# Tuning a nanobody against a mycobacterial polyketide cyclase

The target is a polyketide cyclase from Mycobacteriaceae, or possibly one domain of it. The binder is a 126-residue nanobody.

Target sequence: MLMPSFKLQPLVESDFNTSDFVYTFSTPLPKDAATVWAELNGESPLHWCKAINKIGWTSPEPRGVGSTRTAKLALPGAAVNERFIVWEESPERYRNAFTVETATFPGTKRFGELYEVVGTATGSLFTWSFFIEPTLGFTRHLKPVIRRGLSGLITDTQKHFA

Starting nanobody: EVQLQASGGGLVQAGGSLRLSCAASGRTSSINVMAWFRQAPGKEREFVTAIFVSEGVASYTDSVKGRFTISRDNAKNTVYLEMNSLKPEDTAVYYCATVKEEVYGVGFSSDDYDYWGQGTQVTVSS

Predicted complex (target, then binder):
């Protein structure tokens, strides 16, 4: 049986500046920013997250705006195809973001993520923002449920680098 | 089991400064993050800043960066918010908050926090 494919609307960077569909988490990490960034964007991104089965790059190097990945989630059959729309690297500050172009499941109009790693005196500060807009109307009462589901990813990341 | 007491609010002129304090008591050994939120009349409670108390690393909402500084005194289980260059838009009730168990990541929504202090009013006159 072929898995279904649902197209999502694209995000742009400024969408992450809104409060309506954005969930943001921060954690200090004891590793420096360059080390964290290299693992976040390595050959097996986020392999430490329990909610993620496997993420693989689907575009050739070098990495940057336009790079693509397929993320297979832990829920069987759930997968998304991601395209990077922001990629910035500078001393002590690394940042990228993607928009999800397609998913194997319905119900999401726009979806994307933004990663930021900033160097600190104790290692780095990792910030992970999720933009999730459902297809159906208003989501205010769903935000706590969605937030709880996302928080495990940040906890898994902190534990990996500890 | 954690009680938070916010204090230090008051009335100041625009451009002025205030220092808020948030003292934690009770089961404080599991506190690894303290945050400040604020709520203006008719608006939702919004994130201002948080500090990871062991690392001393802080995050700030954009509108206060460069003007507000959060710090901690771990011996007193107290965090401070130094507010400088105050603007009328900073007028709000300020609340401190923390979580009930050790959390290695913290969100920027009031829903991410379990324990809340009573607020302290900050009023900035133009």
């Amino acid at each position: 049986m072929l898995m279904p494919s649902f197209k999502l609307q694209p995000l742009v960077e400024s969408d992450f500046n809104t409060s309506d569909f954005v969930y943001t988490f921060s954690t200090p990490l004891p590793k420096d920013a360059a080390t964290v960034w290299a693992e976040l964007n390595g050959e097996s991104p986020l392999h430490w997250c329990k909610a993620i089965n496997k993420i693989g790059w689907t575009s050739p190097e070098p990495r940057g705006v336009g790079s693509t990945r397929t993320a297979k989630l832990a829920l069987p059959g759930a997968a998304v195809n991601e395209r990077f729309i922001v990629w910035e690297e500078s001393p002590e500050r690394y940042r990228n973001a993607f928009t999800v172009e397609t998913a194997t499941f319905p119900g999401t109009k726009r979806f994307g993520e933004l990663y930021e790693v900033v160097g600190t005196a104790t290692g780095s500060l990792f910030t992970w923002s999720f933009f999730i807009e459902p297809t159906l109307g208003f989501t205010r009462h769903l935000k706590p449920v969605i937030r709880r589901g996302l928080s495990g990813l940040i906890t898994d990341t902190q534990k990996h680098f500890a | 089991e954690v009680q938070l007491q916010a204090s230090g609010g008051g009335l100041v002129q625009a451009g002025g400064s205030l220092r808020l304090s948030c003292a934690a008591s009770g089961r404080t050994s599991s506190i690894n993050v303290m945050a400040w939120f604020r709520q203006a009349p008719g608006k939702e409670r919004e994130f201002v800043t948080a500090i990871f108390v062991s690392e001393g690393v802080a995050s700030y909402t954009d509108s206060v960066k460069g003007r507000f500084t959060i710090s901690r005194d771990n011996a007193k289980n107290t965090v401070y918010l130094e507010m400088n260059s105050l603007k009328p838009e900073d007028t709000a009730v300020y609340y401190c908050a923390t979580v009930k168990e050790e959390v290695y990541g913290v969100g920027f929504s009031s829903d991410d926090y379990d324990y809340w202090g009573q607020g302290t009013q900050v009023t900035v006159s133009s």

The site combines a strand running from Thr24 to Pro28, a neighbouring patch around Thr120 and Leu125, and a helix bearing Arg147, Ser151 and Ile154. The nanobody meets it with CDR2 and CDR3. Numbering is sequential along each chain and follows no antibody scheme.

All structures and binding outcomes here are computer predictions, with nothing measured in the lab. Each mutant is built on and compared with the reference, the best design so far, which is initially the starting nanobody.

## 1. Phe52Ile and Asp111Glu

With Phe52Ile in CDR2 and Asp111Glu in CDR3, predicted binding is sharply reduced. In the reference, Phe52 rests against the target's Pro28, and Asp111 forms a salt bridge with the target's Arg147. The mutant cannot be placed reliably, and this pair alone does not show which replacement is responsible.

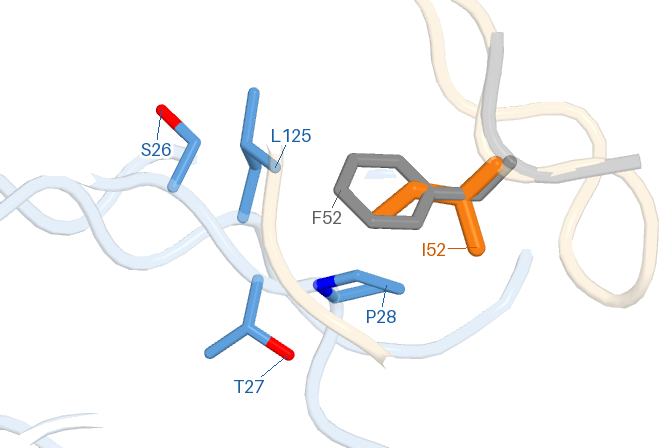
Phe52Ile overlaid on the reference pose near Pro28 and Leu125, with the old side chain gray, the new one orange and target residues blue. These views use one predicted model apiece and draw its polar contacts as dashes; only those that persist from model to model count as bonds in the text.

## 2. Val106Leu

Val106Leu in CDR3 lowers predicted affinity. Leucine keeps valine's backbone hydrogen bond to the target's Ser26 and adds side-chain contact there. However, the binder's Phe108 loses its backbone bond to the target's Thr24, and the binder's Val57 trades contact with Thr120 for Pro28. Valine branches at its beta carbon, which favors an extended backbone, so leucine may support this strand pairing less well.

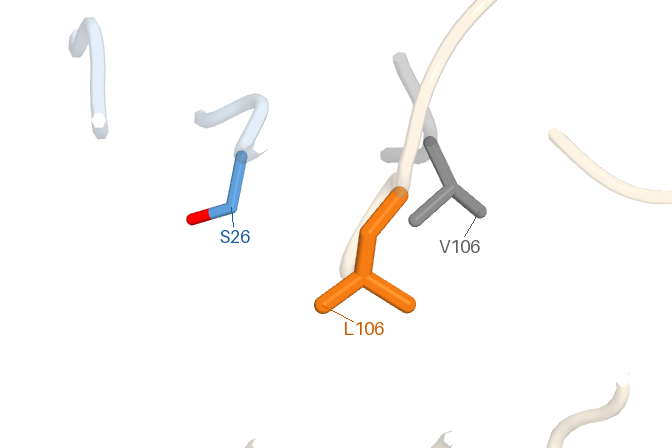
Val106Leu beside the target's Ser26.

## 3. Gly107Leu

Replacing CDR3's Gly107 with leucine brings a large predicted loss. The glycine only grazes the target's Thr24 and Phe25, and the mutant has no dependable binding position. Sitting between two residues that bond to the target's backbone, this position may need glycine's small size or flexibility.

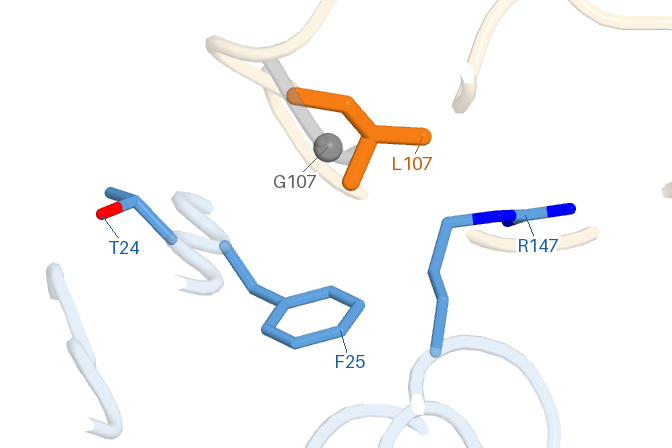
Gly107Leu near the target's Thr24, Phe25 and Arg147.

## 4. Tyr104Phe

Tyr104Phe in CDR3 leaves predicted binding essentially unchanged, so tyrosine stays. Both residues make a backbone hydrogen bond to the target's Thr27 and touch its Gln158, while phenylalanine also reaches Thr155 and Lys159. The hydroxyl appears dispensable here, and the extra contacts bring no clear benefit.

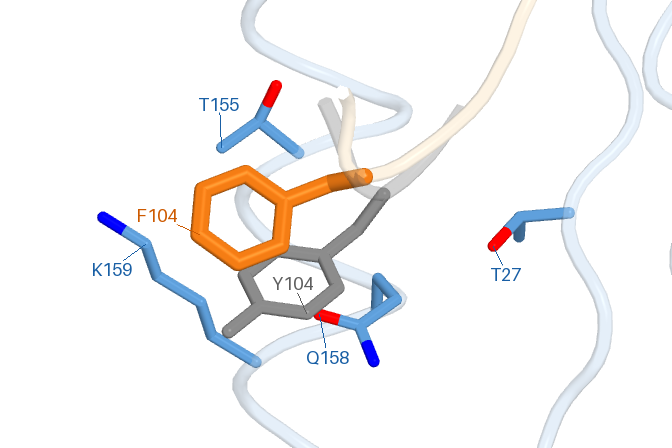
Tyr104Phe with the target's Thr27, Thr155, Gln158 and Lys159.

## 5. Ser109Leu and Asp111Asn

The modelled interface deteriorates when CDR3 receives Ser109Leu and Asp111Asn. Ser109 and Asp111 hold the target's Arg147 through a hydrogen bond and a salt bridge, and both links disappear. Leucine merely brushes the target's Val22 and Lys143, while the uncharged asparagine finds no lasting partner. The binder's Phe108 also loses its backbone bond to Thr24. Losing polar partners for the arginine is a plausible cause, though the two replacements cannot be separated.

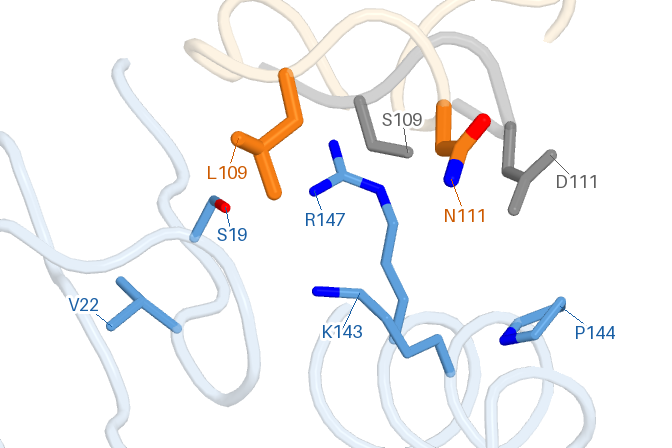
Ser109Leu and Asp111Asn near the target's Val22, Lys143 and Arg147.

## 6. Phe52Ile

On its own, Phe52Ile makes the nanobody far less likely to bind, by the model. No convincing complex emerges, so this replacement is enough to account for the first mutant's result. Aromatic rings pair well with proline, and isoleucine probably cannot reproduce that flat contact with the target's Pro28.

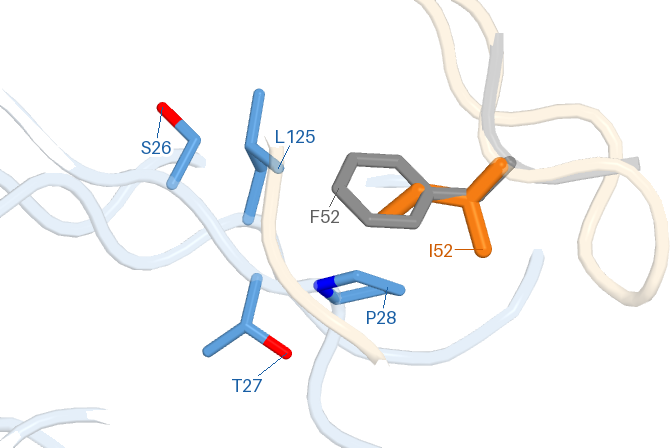
Phe52Ile overlaid on the reference pose beside the target's Thr27, Pro28 and Leu125.

## 7. Phe52Leu

Predicted affinity is much lower with Phe52Leu. The model again cannot settle on a placement once the ring against the target's Pro28 is gone. Two differently branched hydrocarbon side chains now give the same result, suggesting that hydrophobicity alone is insufficient.

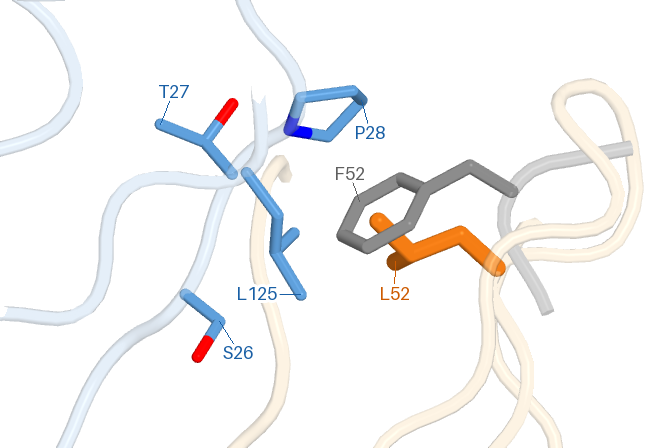
Phe52Leu near the target's Thr27, Pro28 and Leu125.

## 8. Phe52Ile and Glu55Gln

Combining Phe52Ile with Glu55Gln, both in CDR2, gives a large predicted loss. Both original residues lie against the target's Pro28, and the mutant has no trustworthy pose. Removing the charge at position 55 does not rescue Phe52Ile, but its own effect remains unknown.

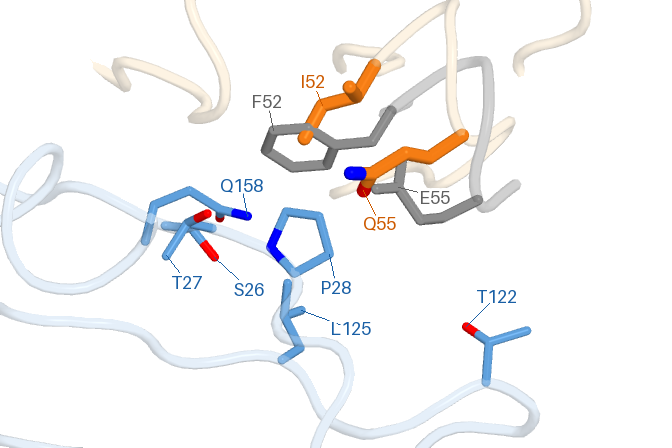
Phe52Ile and Glu55Gln around the target's Pro28, Thr122 and Leu125.

## 9. Asp111Asn and Asp112Ile

For Asp111Asn with Asp112Ile in CDR3, predicted binding is greatly reduced. Each aspartate forms a salt bridge with the target's Arg147, and without them the nanobody's placement becomes uncertain. The fifth mutant keeps Asp112 and loses less, which fits the idea that this arginine needs negative charge nearby.

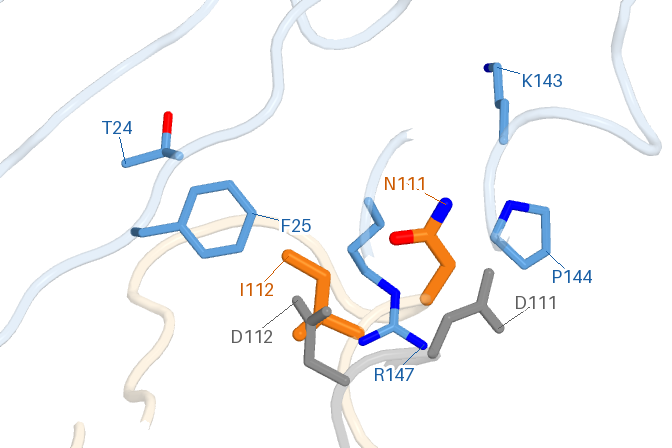
Asp111Asn and Asp112Ile near the target's Lys143, Pro144 and Arg147.

## 10. Gly105Ile and Asp111Glu

With Gly105Ile and Asp111Glu in CDR3, predicted affinity is higher, and this mutant becomes the reference. Where glycine hardly meets the target, isoleucine nestles against Phe25 on the strand and Ser151 and Ile154 on the helix. Glu111 preserves the salt bridge to Arg147. The binder's Tyr104 and Phe108 also gain contact with the target's Pro28 and Phe25, respectively. Filling a largely hydrophobic gap is an attractive explanation, but neither replacement is tested alone.

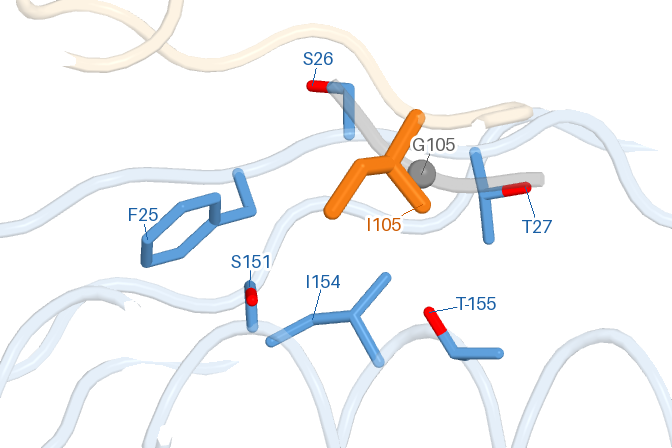
Gly105Ile among the target's Phe25, Ser151 and Ile154.

## 11. Phe108Tyr

The modelled interface improves with Phe108Tyr in CDR3, which joins the reference. The ring still lies against the target's Thr24 and Phe25, and now also contacts and hydrogen bonds to Ser26. The backbone bond to Thr24 is no longer seen, while the binder's Phe52 gains contact with the target's Leu125. A ring with a hydroxyl seems well suited to this serine- and threonine-rich strand.

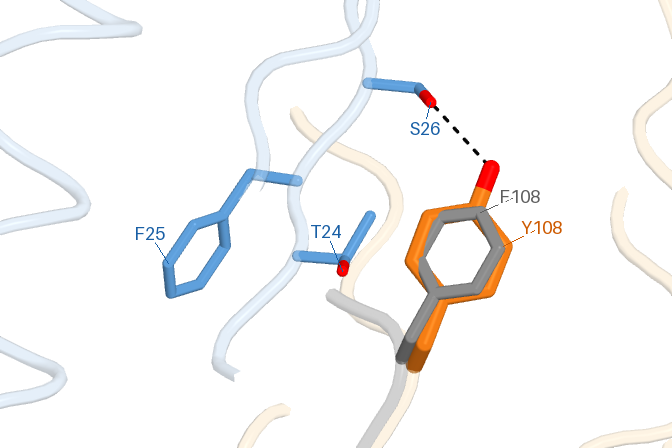
Phe108Tyr along the target's Thr24, Phe25 and Ser26.

## 12. Val106Ile

Val106Ile yields a predicted gain and is carried forward. The backbone hydrogen bond to the target's Ser26 persists, and the binder's Ile105 loses a contact with the target's Thr155, so the contacts do not explain the gain. Unlike leucine, isoleucine retains valine's beta branch, which may help preserve the extended backbone.

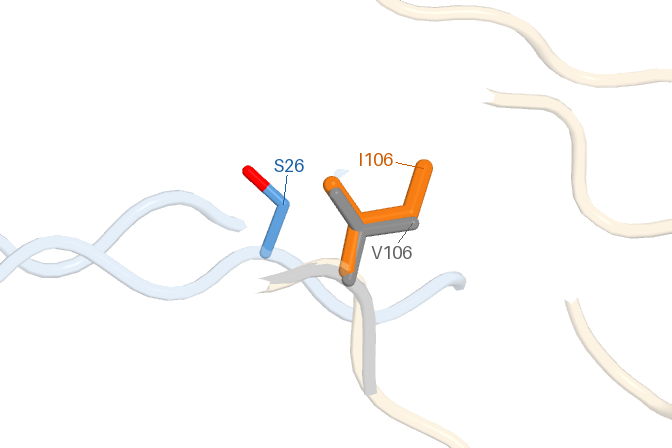
Val106Ile beside the target's Ser26.

## 13. Gly107Arg

Gly107Arg makes the nanobody less likely to bind, by the model. Arginine makes fuller contact with the target's Phe25 than glycine does, but the binder's Ile105 loses the target's Ser151 and its Glu55 loses Pro28. As with leucine, a large side chain here seems to disturb the wider fit.

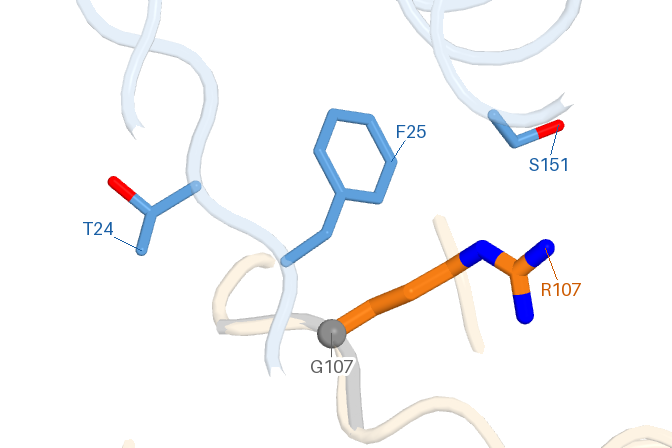
Gly107Arg near the target's Thr24, Phe25 and Ser151.

## 14. Glu101Asp

Predicted binding is about the same with Glu101Asp in CDR3, and the reference keeps its glutamate. Neither acid makes sustained contact with the target, which probably explains why shortening it matters little. The binder's Ser109 gains contact with the target's Arg147, without evident benefit.

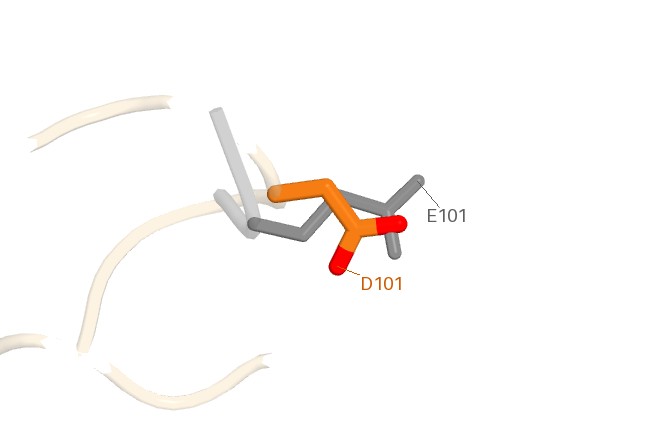
Glu101Asp, with no target residue close enough to be drawn.

## 15. Tyr104Phe and Ile106Phe

Together, Tyr104Phe and Ile106Phe lower predicted affinity steeply. Their backbone bonds to the target's Thr27 and Ser26 survive, and Phe106 adds side-chain contact with Ser26. However, the ring at 104 shifts from the target's Pro28 to Gln158, and the binder's Ile105 exchanges Phe25 for Thr27. Tyr104Phe is neutral in an earlier background, so suspicion falls on Phe106, which lacks a beta branch, though this mutant does not isolate it.

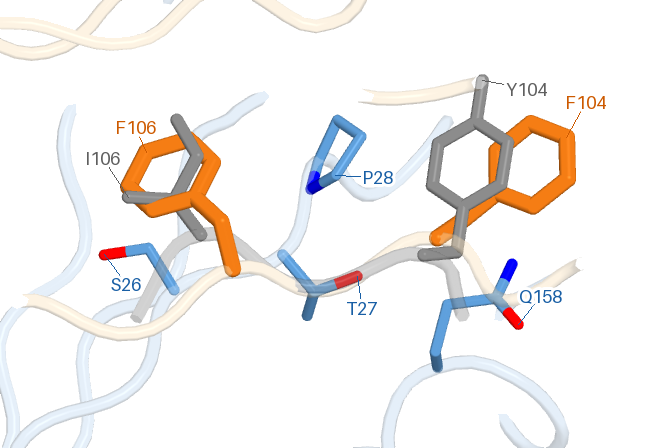
Tyr104Phe and Ile106Phe with the target's Ser26, Thr27, Pro28 and Gln158.

## What this target wants

The best design is the twelfth mutant, carrying Gly105Ile, Val106Ile, Phe108Tyr and Asp111Glu. Its interface is modelled with confidence, and its predicted binding is greatly improved over the start.

Final nanobody: EVQLQASGGGLVQAGGSLRLSCAASGRTSSINVMAWFRQAPGKEREFVTAIFVSEGVASYTDSVKGRFTISRDNAKNTVYLEMNSLKPEDTAVYYCATVKEEVYIIGYSSEDYDYWGQGTQVTVSS

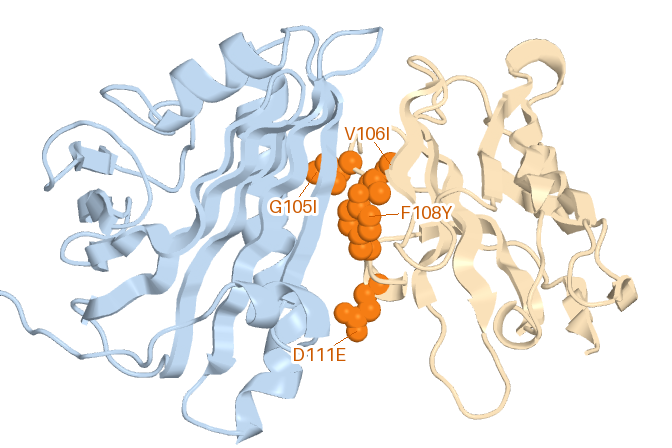
The final complex, with the target pale blue, the binder pale orange and side chains that differ from the start as orange spheres.

In CDR2, the predictions favor the aromatic Phe52 against the target's Pro28. In CDR3, they favor a stretch that follows the target's strand: an aromatic residue at 104, glycine at 107, beta-branched isoleucine at 106 with its backbone bonded to Ser26, and tyrosine at 108 to hydrogen bond with that same serine. The preferred designs also place hydrophobic Ile105 between the target's Phe25 and Ile154, and keep acids at 111 and 112 facing its Arg147.

The same predictions argue against aliphatic replacements at binder position 52, large side chains at 107, leucine and probably phenylalanine at 106, and stripping away the polar partners of the target's Arg147. An added contact is not enough when the surrounding fit suffers.